Designing a nanobody against an Acidobacteriota PqqD family protein

The site on this PqqD family protein, from unclassified Acidobacteriota, posed a problem of mixed chemistry. Across its helices, strands and loops, acidic side chains that favor water lay close to hydrophobic ones that favor burial, and a binder had to accommodate both.

Target sequence: MSAPAPVFWQKNPALAWREIDGETIIISPNDSVMHELNDTGSFLWKNIDGRKSAAELAELLVENYEVTPDIALSDTQALLEEMASRKLLVTVPATLGVSP

Starting nanobody (VHH): QVQLVESGGGLVQAGGSLRLSCAASGLTDSIYSTAWFRRAPGKEREFVAAILFIGGGTYYADSVKGRFTISRDHAKNTVSLQMNSLRPEDTAVYYCAARVKPNFFKEYPESLYDYWGQGTRVTVSA

The predicted pose of the binder on its target:
């Protein structure tokens, strides 16, 4: 049994977002839904760039917060799932991972 | 299983201060955040303040921002609410609540909190 290839996520490019006092507000232009992130949600949002797996994002939580690796991974996976369900993330296109 | 016990309620005159405490026992390592809610007579329970256990971020209802401060003493498993510049409309039963699910958005509906204390009464006289 082989591990599946890492799934990468990027911010949905249709969104507007801004940081206010270290915390992120995301606005979907099409339906005007506002999503306000707390401190740890904002930290992870800042680091979602299309080039990091859930495991790599969880490592950043461990490096910057007092949290165990197992909790960081499960929390990061839960966040990515919740953000995807709110249409805040899209998957990285397959062509970005192809080597010449 | 988490048990929460509030203390520190009482009668105070307008402009005064009170400090509420919420002591947690049981599986306290499972807590992601603690919040205070309040219920005034004849009203629905409303969010007052929350603190995240990862990162220590604090959040407040607009009606209390600048007057109330939530804080945590991790060593004592205690979360406190310092209430300054109290007004008669702050009169309510105050409940602490604990959330054991991860928390990434500034959303504080009662349904997201898994464990609740019995409440402590605060009365602010004019």
């Amino acid at each position: 049994m082989s591990a599946p290839a890492p799934v990468f996520w990027q911010k949905n490019p249709a969104l507007a977002w801004r940081e206010i006092d270290g915390e992120t507000i995301i606005i979907s232009p099409n339906d005007s839904v506002m999503h306000e992130l707390n401190d740890t949600g904002s930290f992870l949002w800042k680091n979602i760039d299309g080039r990091k797996s859930a495991a790599e994002l969880a490592e950043l939580l461990v490096e910057n917060y007092e949290v165990t690796p197992d909790i960081a991974l499960s929390d990061t996976q839960a966040l990515l799932e919740e953000m995807a369900s709110r249409k805040l993330l899209v998957t990285v296109p397959a062509t970005l991972g192809v080597s010449p | 299983q988490v048990q929460l016990v509030e203390s520190g309620g009482g009668l105070v005159q307008a402009g005064g201060s009170l400090r509420l405490s919420c002591a947690a026992s049981g599986l306290t390592d499972s807590i992601y955040s603690t919040a205070w809610f309040r219920r005034a007579p004849g009203k629905e329970r409303e969010f007052v303040a929350a603190i995240l256990f990862i990162g220590g971020g604090t959040y407040y209802a607009d009606s209390v921002k600048g007057r109330f401060t939530i804080s945590r003493d991790h060593a004592k498993n205690t979360v406190s609410l310092q209430m300054n510049s109290l007004r008669p409309e702050d009169t309510a039963v105050y409940y602490c609540a604990a959330r054991v699910k991860p928390n990434f958005f500034k959303e504080y509906p009662e349904s997201l909190y898994d464990y609740w204390g019995q409440g402590t009464r605060v009365t602010v006289s004019a």

The structures and effects described here came from computation and remain predictions, plausible but untested. Numbering is sequential along each chain and follows no antibody scheme.

At the start, the binder's CDR3, from Pro102 to Glu107, ran alongside target Glu36 to Asn38 and reached the helix bearing Asp75. Binder Tyr32 in CDR1 and Leu52, Ile54 and Tyr59 in CDR2 completed the interface. Each step altered the reference, meaning the best design so far.

1. K106D replaced a lysine that formed a salt bridge with target Glu23 and paired backbones with Glu36. The variant's predicted grip on the target was looser than before, and it was set aside. No reliable pose emerged, but a carboxylate between two glutamates would probably be repelled.

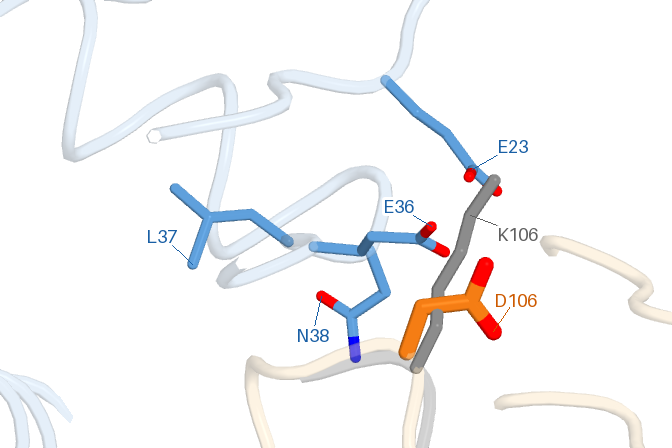
K106D near target Glu23 and Glu36, with the old side chain gray, the new one orange and target residues blue. Only one of the repeated predictions is pictured each time, with dashes for its possible hydrogen bonds; the description keeps to bonds found in a majority of the models.

2. N103I changed an asparagine whose backbone hydrogen-bonded to target Asn38. Upon this substitution, the complex was predicted to form more readily, and the variant became the reference. Ile103 kept that bond, while binder Phe104 gained contact with target Ala78, suggesting an indirect effect on how the loop sat.

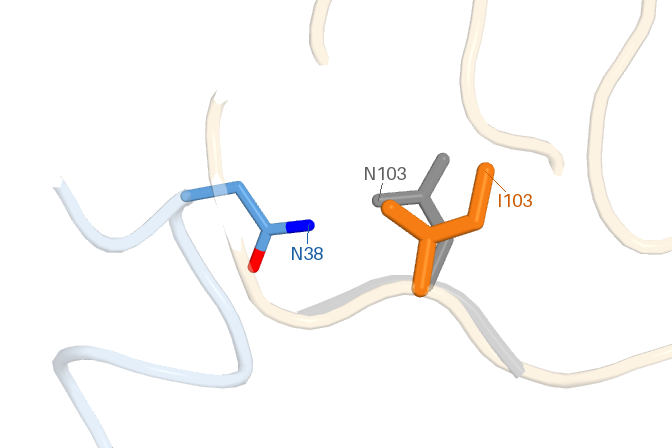
N103I beside target Asn38.

3. Y32K exchanged a tyrosine that lay against target Asp75 and hydrogen-bonded to it. The prediction amounted to a neutral substitution for binding, so Tyr32 stayed. Lys32 formed a salt bridge with the same aspartate, apparently trading one polar interaction for another of similar worth.

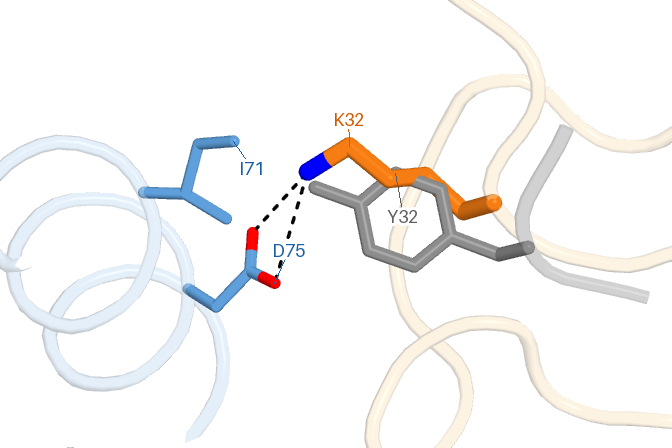
Y32K with target Ile71 and Asp75.

4. F104N/F105R replaced two rings: Phe104 touched target Gly41, Asp75, Ala78 and Leu79, while Phe105 touched target His35, Leu37, Glu82, Arg86 and Leu88. The pair was expected to make a far looser binder than the reference and was dropped. The variant could not be placed with confidence. Lost hydrophobic burial was a likely cause, though this step could not apportion it.

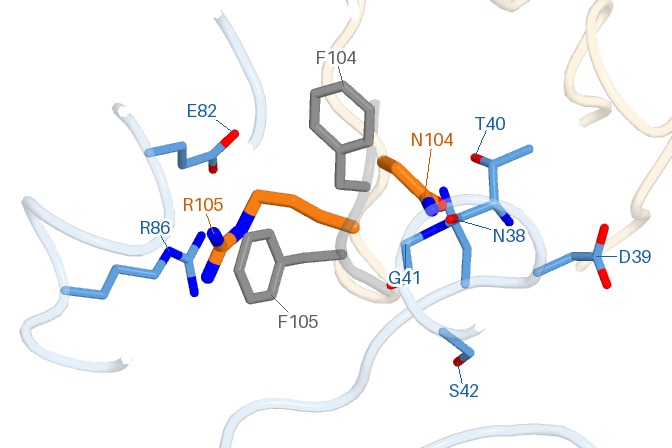
F104N/F105R laid onto the earlier design's pose, near target Asn38, Gly41, Glu82 and Arg86.

5. F104Q/F105Q put neutral amides in place of the same rings. Carrying both, the binder was greatly impaired in modelled binding, and the reference stood. Again no dependable pose appeared, suggesting that polar replacements were disruptive even without added charge.

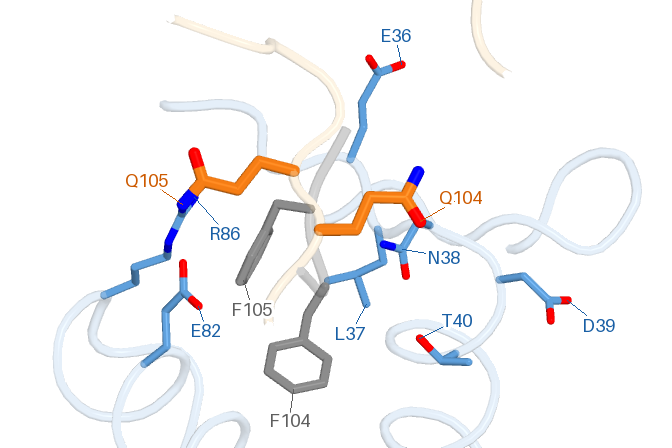
F104Q/F105Q laid onto the earlier design's pose, near target Leu37, Asn38, Glu82 and Arg86.

6. F104K changed only the ring resting on target Ala78 and Leu79. The binder bearing it was predicted to engage the target far less tightly than the reference did, and was discarded. Its pose was uncertain, but stripping water from a charged amine at a partly hydrophobic patch was probably costly.

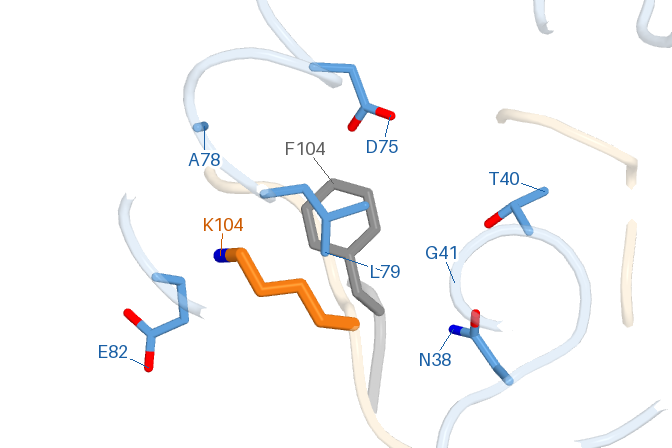
F104K among target Gly41, Asp75, Ala78 and Leu79.

7. F104Q offered that same patch an uncharged side chain in place of the ring. The variant's computed grip was far looser than before, with no trustworthy pose, so Phe104 remained. A single polar substitution here thus sufficed for a large loss, pointing to a need for nonpolar surface.

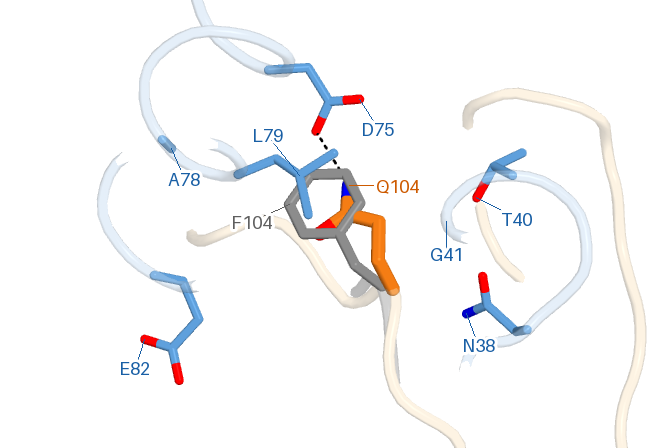
F104Q among target Asn38, Asp75, Ala78 and Leu79.

8. F104L made this residue, which also paired backbones with target Asn38, smaller and aliphatic. Upon the change, the modelled complex formed more readily, giving a new reference. The pose shifted: Leu104 kept the pairing, added another hydrogen bond from its backbone to Asn38, and met target Glu82 and Met83. Binder Tyr32 moved from target Asp75 to Ala78, and binder Ile54 from target Tyr65 to Asp75 and Leu79. Leucine plausibly preserved burial while allowing a better fit.

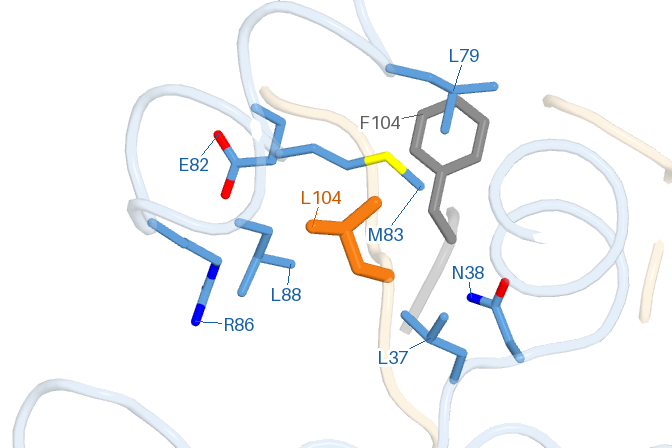
F104L with target Asn38, Leu79, Glu82 and Met83.

9. P102M replaced a proline seated against target Ala78, Leu79 and Glu82. It was predicted to make a much looser binder and was not kept. Met102 touched target Val67 and Leu79 in a shifted pose, and binder Tyr32 and Ile54 returned to earlier partners. Proline's compact, rigid ring may have held CDR3 in shape.

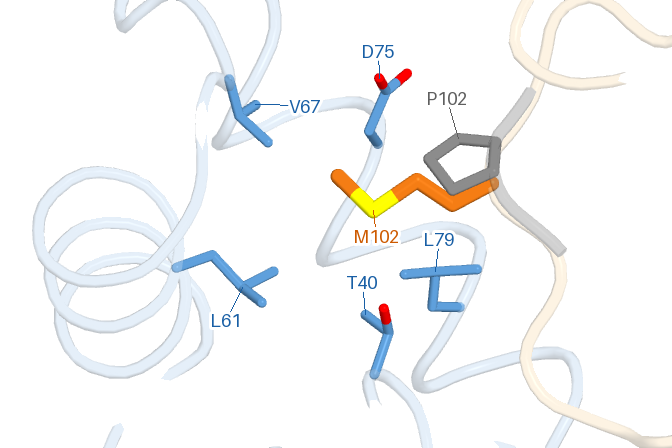
P102M near target Val67 and Leu79, with the old binder laid onto the new pose.

10. I54H/L104H altered Ile54, which touched target Asp75 and Leu79, and Leu104, which touched target Glu82 and Met83. Carrying the histidines, the binder was severely impaired in predicted binding, and neither was retained. In a shifted pose, His54 met target Glu66, and His104 hydrogen-bonded to target Thr40 and Asp75. New polar bonds seemingly did not repay the loss of aliphatic packing, although either substitution could have been responsible.

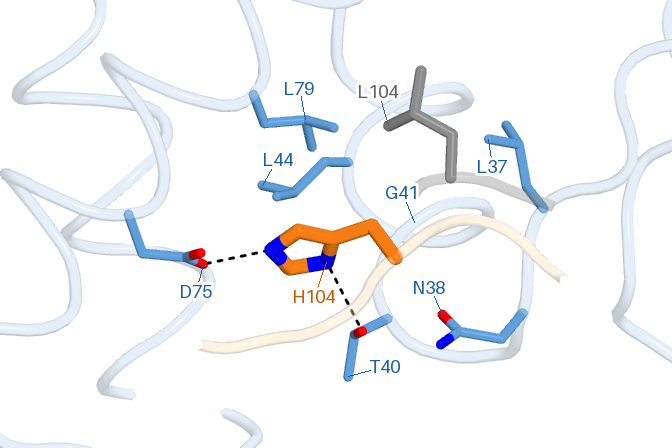
L104H with target Thr40, Asp75 and Leu79.

11. I103N restored asparagine where isoleucine contacted target Asn38 through its backbone. The binder bearing it was expected to engage far less tightly than the reference, so Ile103 stayed. The backbone bond survived, but binder Ile54 left target Leu79, and binder Arg99 lost a salt bridge to target Glu82. Isoleucine may have supported this particular pose indirectly.

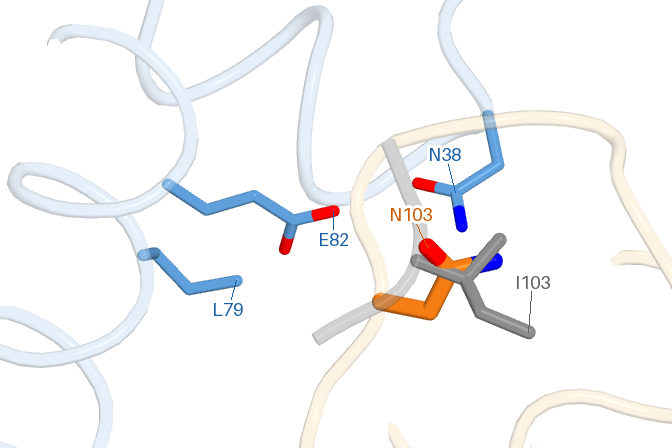
I103N with target Asn38, Leu79 and Glu82.

12. Y32R/L52I changed Tyr32, then against target Ala78, and Leu52, against target Asn38. The variant's predicted grip was tighter than before, and it became the reference. Arg32 lay against target Asp75 in a salt bridge, whereas Ile52 made no lasting contact. Binder Ile54 settled on target Tyr65 and Val67. The bridge was a plausible contributor, but neither substitution was tried alone, and lysine's earlier bridge had brought no gain.

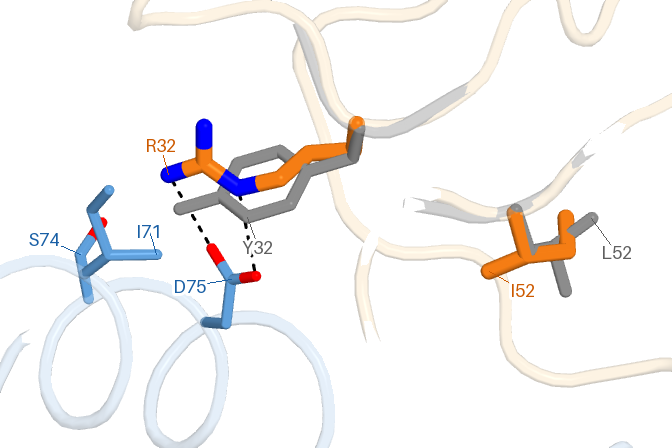
Y32R/L52I with target Ile71, Ser74 and Asp75, the old binder laid onto the new pose.

13. K106H replaced a lysine that now bridged both target Glu23 and Glu36. Upon this substitution, the complex was computed to form about as readily, and the reference stood. His106 lost both salt bridges but kept its packing and backbone pairing with target Glu36, so the positive charge appeared dispensable.

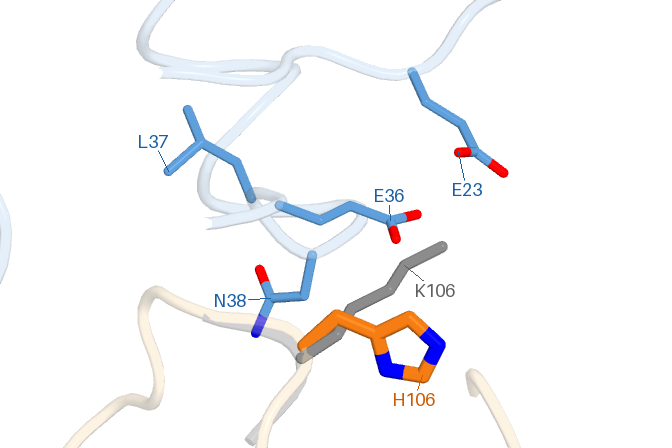
K106H with target Glu23 and Glu36.

14. I103Q put a polar side chain on the residue whose backbone bonded to target Asn38. It was best regarded as neutral for predicted binding and was not adopted. Gln103 kept the bond, which required no particular side chain.

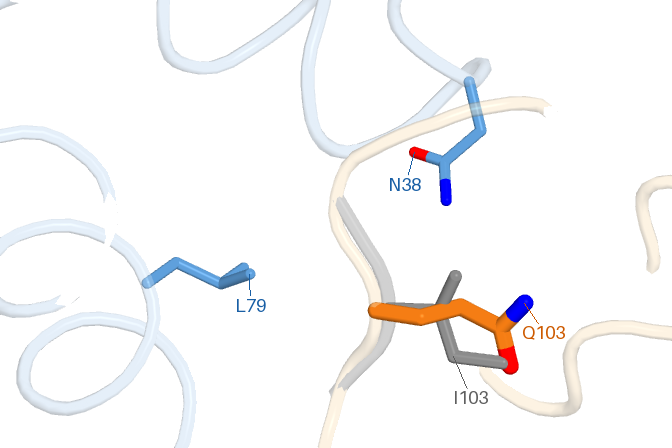
I103Q with target Asn38 and Leu79.

15. K106Y swapped the lysine between target Glu23 and Glu36 for an aromatic residue. The binder was expected to be neither tighter nor looser, and Lys106 stayed. Tyr106 retained the backbone pairing, lay along target Glu36 to Asn38 and hydrogen-bonded to the Asp39 backbone, perhaps offsetting any cost of the lost bridges.

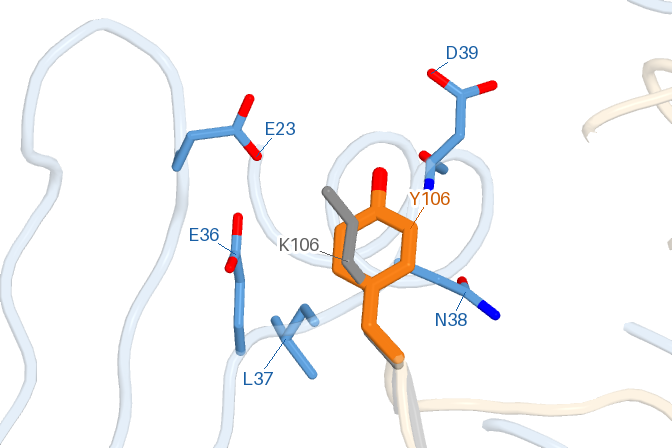
K106Y with target Glu36, Leu37, Asn38 and Asp39.

16. R32F removed the arginine paired with target Asp75. Carrying phenylalanine, the binder was greatly impaired in computed binding, so Arg32 was kept. Phe32 rested on target Ala78, and binder Pro102 also lost contact with target Asp75. Unlike tyrosine, lysine or arginine, phenylalanine could offer that carboxylate no polar partner, which likely mattered.

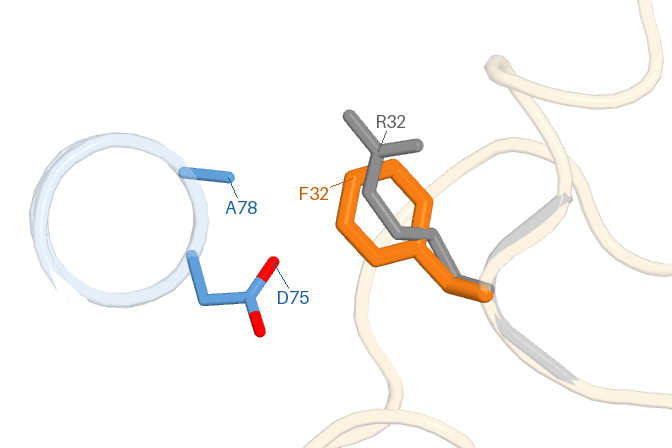
R32F near target Asp75 and Ala78, with the old binder laid onto the new pose.

17. I103N revisited the residue bonded to target Asn38, now alongside binder Arg32 and Ile52. The binder bearing it was predicted to engage about as tightly as the reference, which was retained. The bond persisted, and binder Tyr59 gained one to the target's Asp39 backbone. Local contacts did not explain the contrast with step 11; perhaps Y32R/L52I had made the pose less dependent on isoleucine.

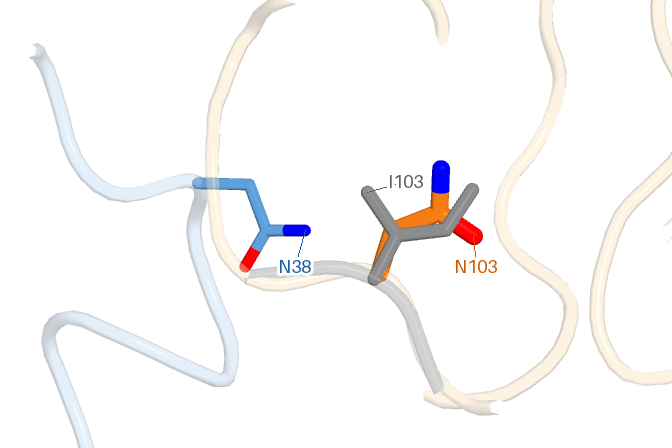
I103N beside target Asn38.

18. Y59S/L104Y changed Tyr59, which only grazed target Asn38, and Leu104, nestled among target Leu37, Leu79, Glu82 and Met83. The variant's modelled grip was looser than before, and it was set aside. Ser59 had no stable partner, while Tyr104 lay against target Thr40, Gly41, Leu44, Asp75 and Leu79, bonding to the Asp75 backbone. Leaving target Met83 may have been costly, but the two substitutions were not separated.

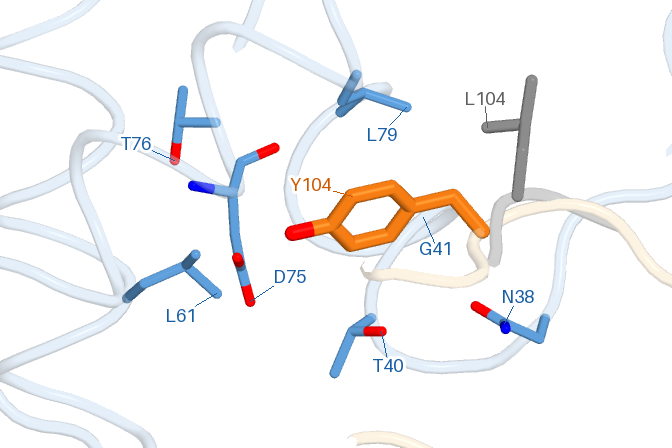
L104Y with target Thr40, Gly41, Asp75 and Leu79.

The best design overall came from step 12. It carried Y32R/L52I/N103I/F104L and was predicted to bind far better than the start, in a confidently modelled pose.

Final sequence: QVQLVESGGGLVQAGGSLRLSCAASGLTDSIRSTAWFRRAPGKEREFVAAIIFIGGGTYYADSVKGRFTISRDHAKNTVSLQMNSLRPEDTAVYYCAARVKPILFKEYPESLYDYWGQGTRVTVSA

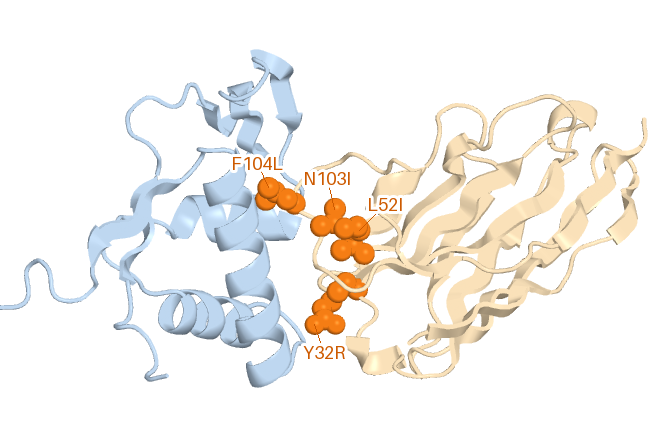
The final complex, with the target pale blue, the binder pale orange and side chains that differ from the start as orange spheres.

The predictions favored a CDR3 that paired backbones with target Glu36 and Asn38 through binder positions 106 and 104. They preferred a hydrophobic side chain at 104, leucine above phenylalanine, and proline over methionine at 102. Binder Phe105 covered target Ile26, His35, Leu37 and Arg86, and binder Ile54 covered target Tyr65 and Val67, although neither was varied alone. Position 32 did best with a polar partner for target Asp75, arginine in the final design. Isoleucine at 103 helped in some backgrounds and was neutral in another, while 106 accepted lysine, histidine or tyrosine. The predictions argued against polar or charged residues at 104, aspartate at 106 and a purely nonpolar ring at 32.